Designing a minibinder for an Alistipes transposase zinc-ribbon domain-containing protein

Our target is a transposase zinc-ribbon domain-containing protein from Alistipes: MAYYPKPYAEILKLFPTEEKVFTLIFQAKTTYCGHCGGFSHIQQYRSNYRYVICRDCKKTTSILRETFLAKAHLDLRIWVYIIYATLYARHPTSYRWIMQELKINSYNTIWSAAHKIKAVSQRKDKYDDDVKILRAFKPFLAQV

We start from this minibinder: GLSPLERYFLPAFQYKARLRRRVLATGRGREDADGESEPISDEHRADLERMLAEIERAIAYLQARA

Folding the sequences together gives this model.
């Protein structure tokens, strides 16, 4: 029987909202306030889950700041699918397959994302936020 | 002394600082999957310098508490 990668719909079952992806990233990385440098009283911001709020200075900072996802324009669940397809799919997934599954017409968009993911996957330092984020997805994506 | 969270944060901030100092010193970003790096822009350099200052303040705070 021919092998097929998991469809994007399976990622949406694991992460029904983009908020769940942001929460996982917040929990995985070393987050600090981009305004005062504080780190003791940092919480995910209830009014906008893409941000953390510093209870000391009351200012907000993007959860994606200083990560390989900082310039992401796509729904982060799309990024989770590309992580699955690049690192955890049983067999290498072609970029054309990924484009079709995600309904993205730009090969360069998929290529660029996959290459960022591959670069991070080659790093091993446990204090690297990108490494920690990538590893945080593994239990959800490596299951068969 | 440092709390358990602070004991984790100190080396994490030290790593962030080392990484940014290396990029500023070479003028080139992190390596991609093919081992290639690109020159950083003036805007990116300014951002790195700002981030490094923030990180150095966090390190100083934590070291004073150790």
């Amino acid at each position: 029987m021919a092998y097929y990668p998991k469809p994007y719909a399976e990622i949406l079952k694991l992460f029904p909202t983009e908020e769940k992806v942001f929460t996982l990233i917040f929990q995985a990385k070393t987050t600090y306030c981009g305004h005062c440098g504080g780190f003791s009283h940092i919480q995910q911001y209830r009014s906008n889950y893409r941000y953390v709020i510093c209870r000391d200075c009351k200012k907000t900072t993007s959860i994606l700041r200083e990560t390989f996802l900082a310039k992401a324009h796509l729904d982060l669940r799309i990024w989770v699918y590309i992580i699955y397809a690049t690192l955890y799919a049983r067999h290498p997934t072609s970029y054309r397959w990924i484009m079709q599954e995600l309904k993205i017409n730009s090969y360069n968009t998929i290529w660029s994302a996959a290459h960022k993911i591959k670069a991070v996957s080659q790093r091993k330092d446990k204090y690297d936020d990108d490494v920690k984020i990538l590893r945080a997805f593994k239990p959800f994506l490596a299951q068969v | 002394g440092l709390s358990p969270l602070e004991r984790y944060f100190l080396p994490a901030f030290q790593y962030k600082a080392r990484l940014r100092r290396r990029v500023l010193a070479t003028g080139r970003g992190r390596e991609d999957a093919d081992g290639e790096s690109e020159p950083i822009s003036d805007e990116h350099r300014a951002d790195l310098e700002r981030m490094l200052a923030e990180i150095e303040r966090a390190i100083a705070y934590l070291q004073a508490r150790a």

All structures and binding outcomes here are computational estimates, and none has been measured.

Step 1. We begin with M51R in the binder's second helix, where Met51 rests against the target's Glu66. The variant scores far below the starting design, which remains the current lead. The binder can no longer be placed reliably, so we have no new contacts to read. Arginine looks like a natural partner for glutamate, but here that pairing alone is evidently not enough.

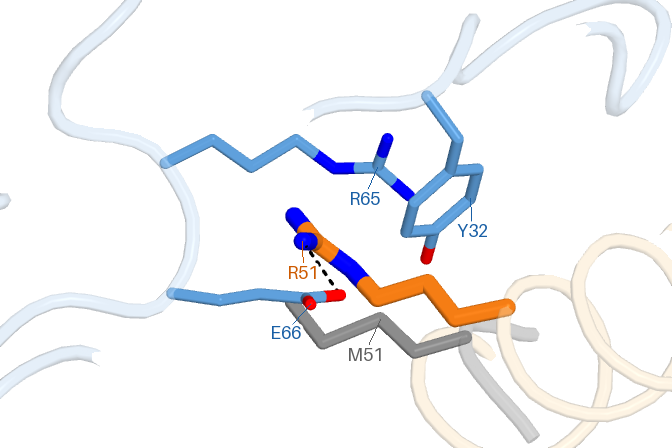
M51R beside the target's Tyr32, Arg65 and Glu66, with the old side chain in gray, the new one in orange and target residues in blue. Throughout, dashed lines are the polar contacts of just the one model drawn; the discussion ignores those that don't recur across predictions.

Step 2. Next comes F9K/P11A/M51R. In the binder's first helix, Phe9 touches the target's Thr30 and Phe39, and Pro11 touches its Tyr127; Met51 meets target Glu66 as before. The combination is predicted to improve binding and becomes the current lead. Lys9 adds a hydrogen bond to the backbone of target Phe39, and Ala11 keeps the Tyr127 contact. Arg51 forms a salt bridge with target Glu66, despite the positive Arg65 next door. Since M51R alone scored poorly, one or both of the other substitutions must make the difference, perhaps because removing proline steadies the helix.

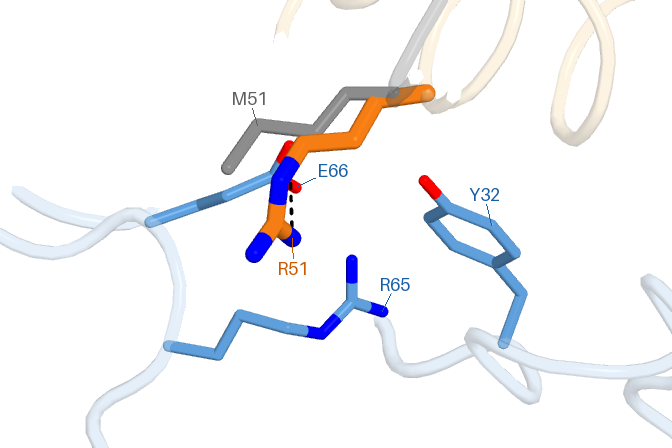
M51R with the target's Tyr32, Arg65 and Glu66.

Step 3. L62A shortens a leucine in the binder's second helix that leans on the target's Phe39. The result is a large predicted loss, and we keep the leucine. No dependable arrangement of the complex emerges. Less hydrophobic surface might matter in this particular sequence, but the contacts do not establish the cause.

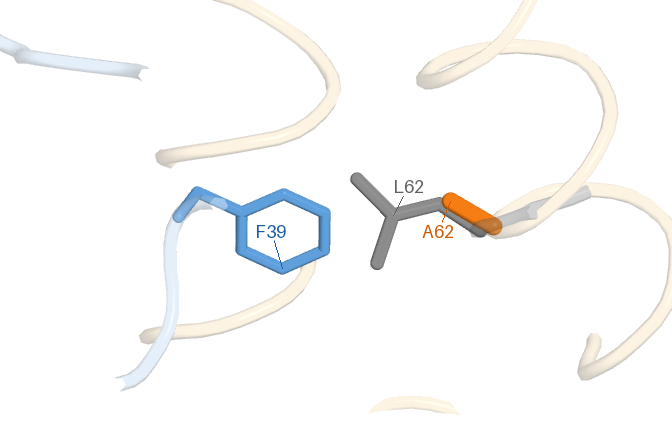
L62A near the target's Phe39, with the variant superimposed on the earlier design's pose.

Step 4. Y8A/K16P changes the binder's first helix. Tyr8 lies against the target's Tyr127 and hydrogen bonds to its Lys132, while Lys16 forms a salt bridge with target Asp129. This pair scores far below the current lead, and its placement is uncertain. Alanine removes the aromatic ring, and proline both removes a charge and tends to break a helix. Either could be responsible.

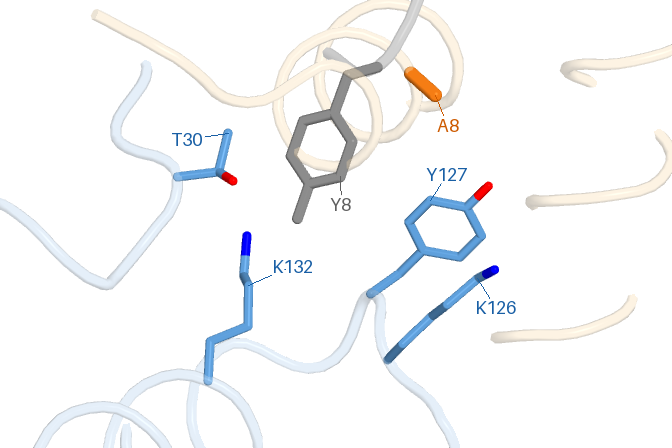
Y8A among the target's Thr30, Lys126, Tyr127 and Lys132.

Step 5. Now consider A33G/R57L. Ala33, in the binder's loop, touches the target's His115 and Lys118 and makes a backbone hydrogen bond to its Gln122. Arg57, in the second helix, only grazes target His35 and Cys36. The substitutions are predicted to impair binding severely, and we leave them behind. There is no trustworthy complex to inspect. Glycine may loosen the loop, though we cannot separate its effect from the leucine's.

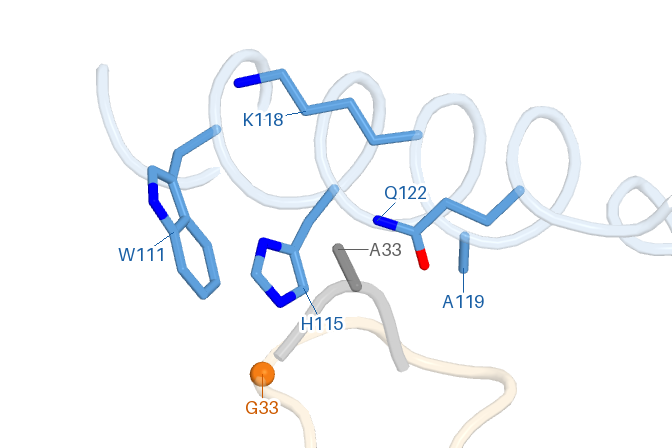
A33G, overlaid on the earlier design's pose, near the target's His115, Lys118, Ala119 and Gln122.

Step 6. D42P/L48V alters two residues in the binder's second helix, neither in steady contact with the target. The variant scores above the current lead, so both substitutions carry forward. Pro42 and Val48 make no lasting contact either, and binder Arg20 loses a hydrogen bond to target Tyr32. The contacts do not explain the gain. An effect on the binder's own fold is possible, since proline is often comfortable at the start of a helix.

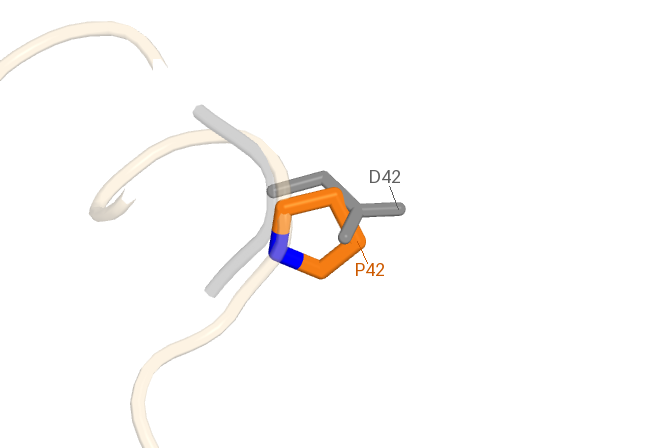
D42P, with no target residue close enough to be drawn.

Step 7. I55F puts an aromatic ring in the binder's second helix, where Ile55 meets the target's Tyr32. Predicted binding is essentially unchanged, and isoleucine stays. Phe55 touches the same tyrosine, while some other contacts disappear, including that of binder Glu54 with Tyr32. The site seems to accept either hydrophobic side chain without rewarding extra size.

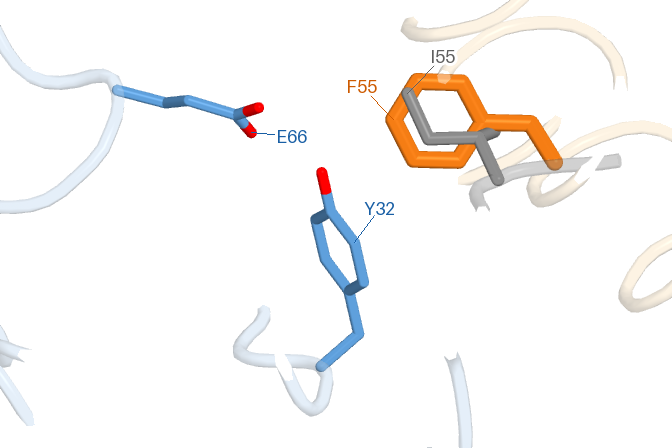
I55F beside the target's Tyr32 and Glu66.

Step 8. In D32T/R51H, we replace the binder's loop residue Asp32, which touches target His115, and its Arg51, which lies against target Arg65 and Glu66. This gives a predicted loss, and the current lead stands. His51 hydrogen bonds to both Arg65 and Glu66, but Thr32 only brushes target Ala119 and Gln122, and binder Ala33 also leaves His115. The loop's lost contacts may outweigh the new hydrogen bonds, although neither substitution is tested alone.

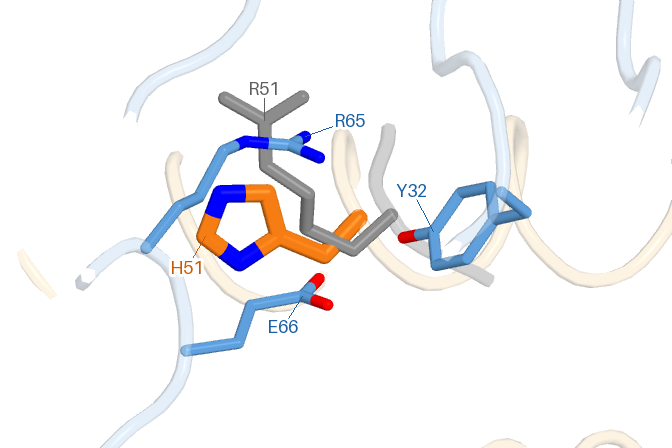
R51H next to the target's Tyr32, Arg65 and Glu66.

Step 9. K9E/Y15I/L62K involves both binder helices. Lys9 and Leu62 touch the target's Phe39, with Lys9 also bonding to its backbone. Tyr15 sits against target Asp125, Tyr127 and Asp128, hydrogen bonding to the last. The variant falls far below the current lead and has no reliable docking position. A reversed charge, a missing ring and a new charge beside a phenylalanine are all plausible causes.

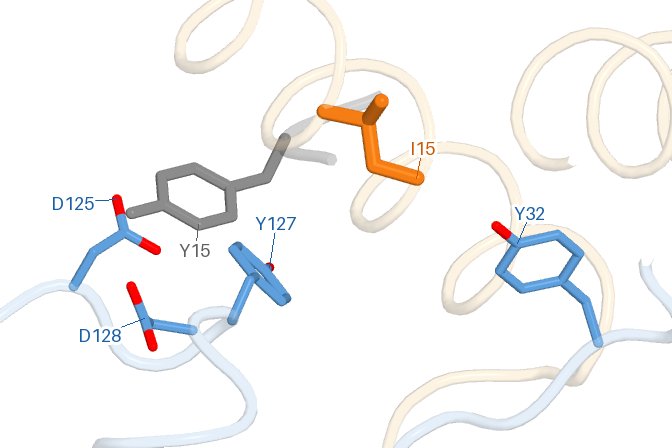
Y15I, superimposed on the earlier design's pose, with the target's Tyr32, Asp125, Tyr127 and Asp128.

Step 10. Y15V/D32F exchanges the binder's Tyr15, at that same patch around target Tyr127, and its Asp32, beside target His115. We see a large predicted loss and keep neither substitution. The modelled complex is too uncertain to show contacts. Valine lacks tyrosine's reach and hydroxyl, and phenylalanine replaces a small acid with a bulky ring, so both may contribute.

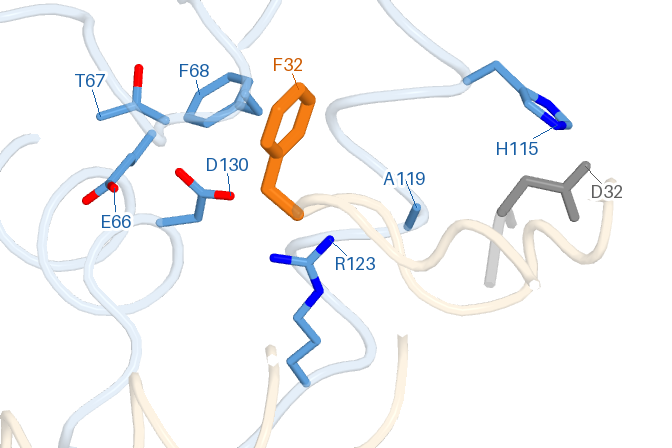
D32F, laid over the earlier design's pose, with target residues including His115, Ala119 and Arg123.

Step 11. We apply L62A to the current lead, where the binder's Leu62 still rests on the target's Phe39. It is predicted to improve binding, and the variant takes over as the current lead. Ala62 keeps the contact. In the binder's first helix, Glu6 now reaches target Phe39, Lys9 reaches target Thr30, and Lys16 regains a salt bridge with target Glu66. A smaller side chain may let the helices settle differently. Notice that only D42P/L48V separates this variant from that of step 3: the same substitution has opposite effects in two backgrounds.

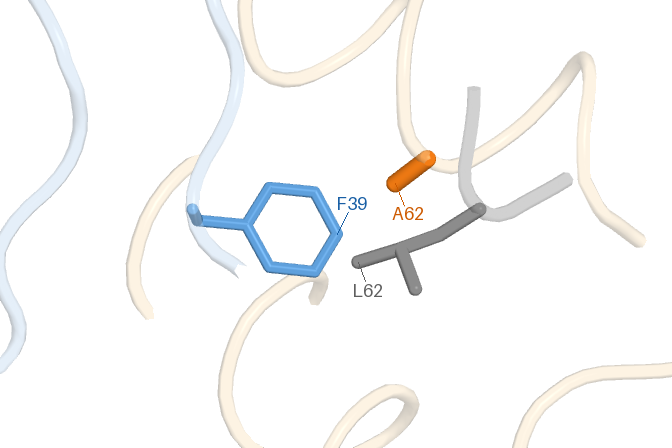
L62A beside the target's Phe39.

Step 12. F13W/D34H enlarges the binder's Phe13, which touches the target's Thr30, Tyr32 and Phe39 from the first helix, and replaces its loop residue Asp34, which skims target His115. The pair scores far below the current lead. Both new residues keep their predecessors' partners, but binder Lys9 loses its hold on Phe39, and binder Tyr8 loses its hydrogen bond to target Lys132. The larger ring may displace the helix, though His34 could share the blame.

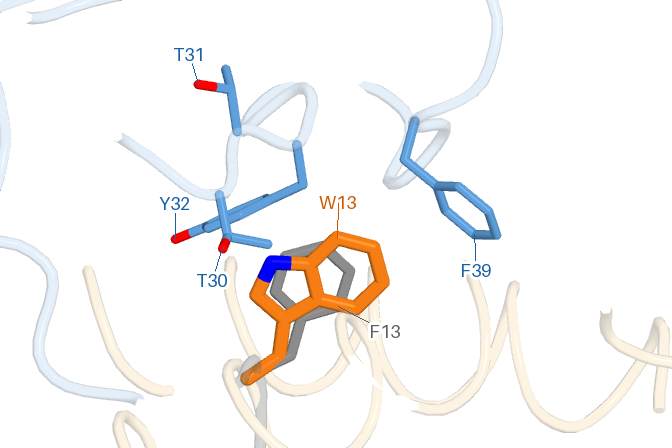
F13W among the target's Thr30, Thr31, Tyr32 and Phe39.

Step 13. D32W changes only the binder's loop aspartate that touches the target's His115. Predicted binding drops sharply, so Asp32 stays. The variant cannot be positioned with any certainty, but this time the substitution is isolated. Threonine, phenylalanine and tryptophan all remove a negative charge here, which suggests that a small acid suits a surface bearing the target's Lys116 and Arg123.

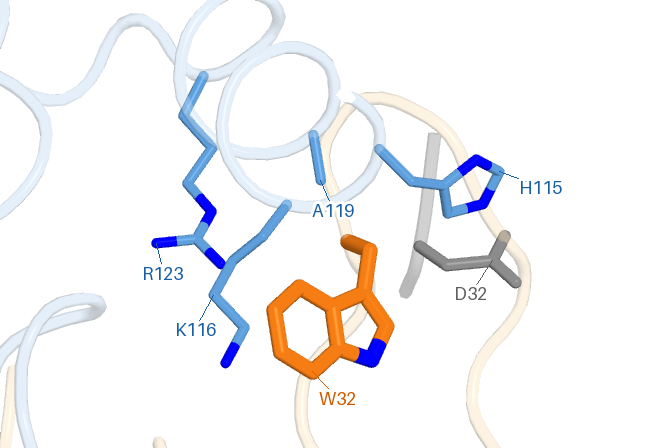
D32W, overlaid on the earlier design's pose, near the target's His115, Lys116, Ala119 and Arg123.

Step 14. A12V/Y15R takes us back to the binder's first helix. Ala12 touches the target's Thr30 and Tyr127, and Tyr15 touches its Asp125, Tyr127 and Asp128. The predicted loss is large, and the current lead is retained. Val12 keeps only Thr30, and Arg15 keeps only Tyr127, forming no salt bridge with either aspartate. New hydrogen bonds from binder Glu6 and Tyr61 to target Ser40 do not compensate. Tyrosine's shape may matter more here than opposite charge, or valine may crowd the site.

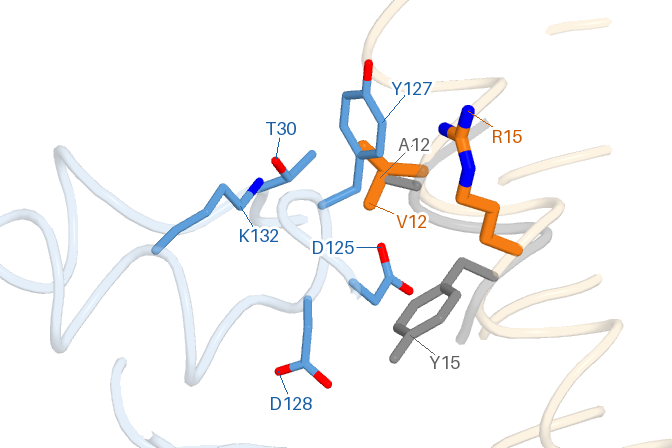
A12V/Y15R with the target's Thr30, Asp125, Tyr127, Asp128 and Lys132.

Step 15. Y61M replaces a ring in the binder's second helix that lies across the target's Gly37, Gly38 and Phe39. The variant scores about level with the current lead, which keeps its tyrosine. Met61 still covers Gly37 and Phe39, so a flexible hydrophobic side chain seems sufficient.

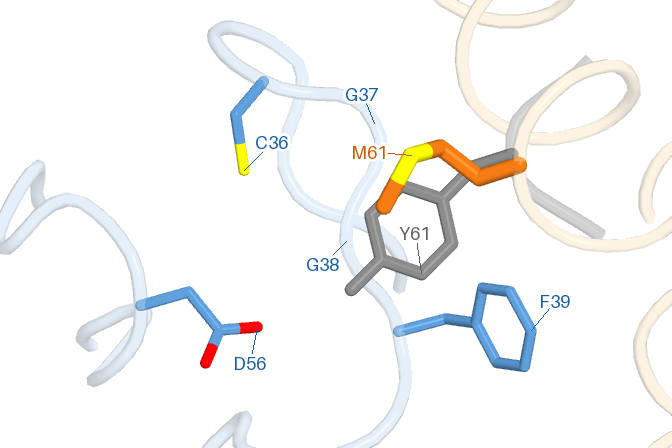
Y61M alongside the target's Cys36, Gly37, Gly38, Phe39 and Asp56.

Step 16. In A11Q/R51K/E54V, the binder's Ala11 starts against target Tyr127, and its Arg51 against target Arg65 and Glu66. Binder Glu54 touches target Gly34 and forms a salt bridge with Arg65. Binding is predicted to stay about the same, and none of these is adopted. Gln11 adds a hydrogen bond to Tyr127, Lys51 keeps Glu66, and Val54 trades the salt bridge for contact with target Tyr32. Binder Lys16 also loses its bridge to Glu66. Gains and losses may simply cancel.

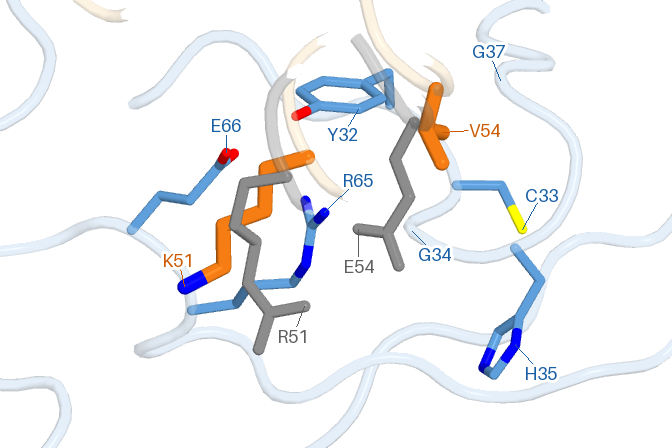
R51K/E54V with target residues including Tyr32, Gly34, Arg65 and Glu66.

The best design is therefore that of step 11, carrying F9K/P11A/D42P/L48V/M51R/L62A. It scores far above the start, and its interface is predicted with confidence. Here is its sequence: GLSPLERYKLAAFQYKARLRRRVLATGRGREDADGESEPISPEHRADVERRLAEIERAIAYAQARA

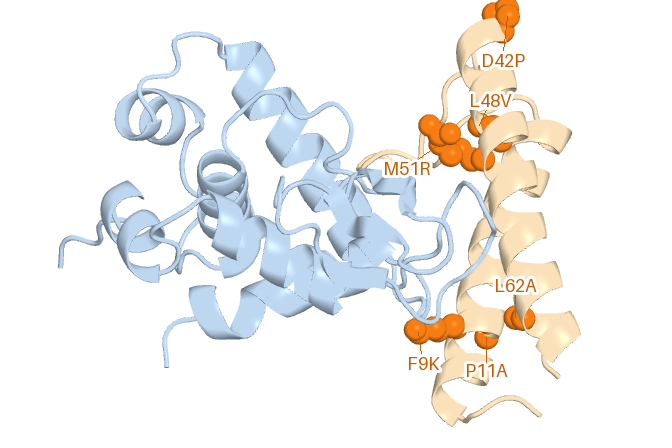
The whole final complex, with the target in pale blue, the binder in pale orange and side chains that differ from the start as orange spheres.

So what does this target want? The predictions favor a first helix that spans two aromatic patches. The binder's Tyr8 and Tyr15 meet target Tyr127 and add hydrogen bonds around it, with small alanines at 11 and 12 between them. Binder Phe13 meets target Thr30, Tyr32 and Phe39, and binder Lys9 bonds to the Phe39 backbone. Positive side chains at binder positions 16, 20 and 30 pair with the target's acidic Glu66, Asp128 and Asp129, though 20 and 30 are never varied.

In the binder's loop, the predictions favor a small acid at 32 and alanine at 33, against the target helix bearing His115. The second helix has more latitude: isoleucine or phenylalanine serves at 55, and tyrosine or methionine at 61. Arginine at 51 and alanine at 62 belong to the best design, yet each brings a large predicted loss in another background.

The clearest thing to avoid is tryptophan at binder position 32. Replacing the binder's Tyr8 or Tyr15, enlarging Phe13, or putting proline at 16 or glycine at 33 also accompanies large predicted losses, although always alongside other substitutions. The predictions favor preserving those aromatic contacts and the loop, and judging each substitution in the sequence that will carry it.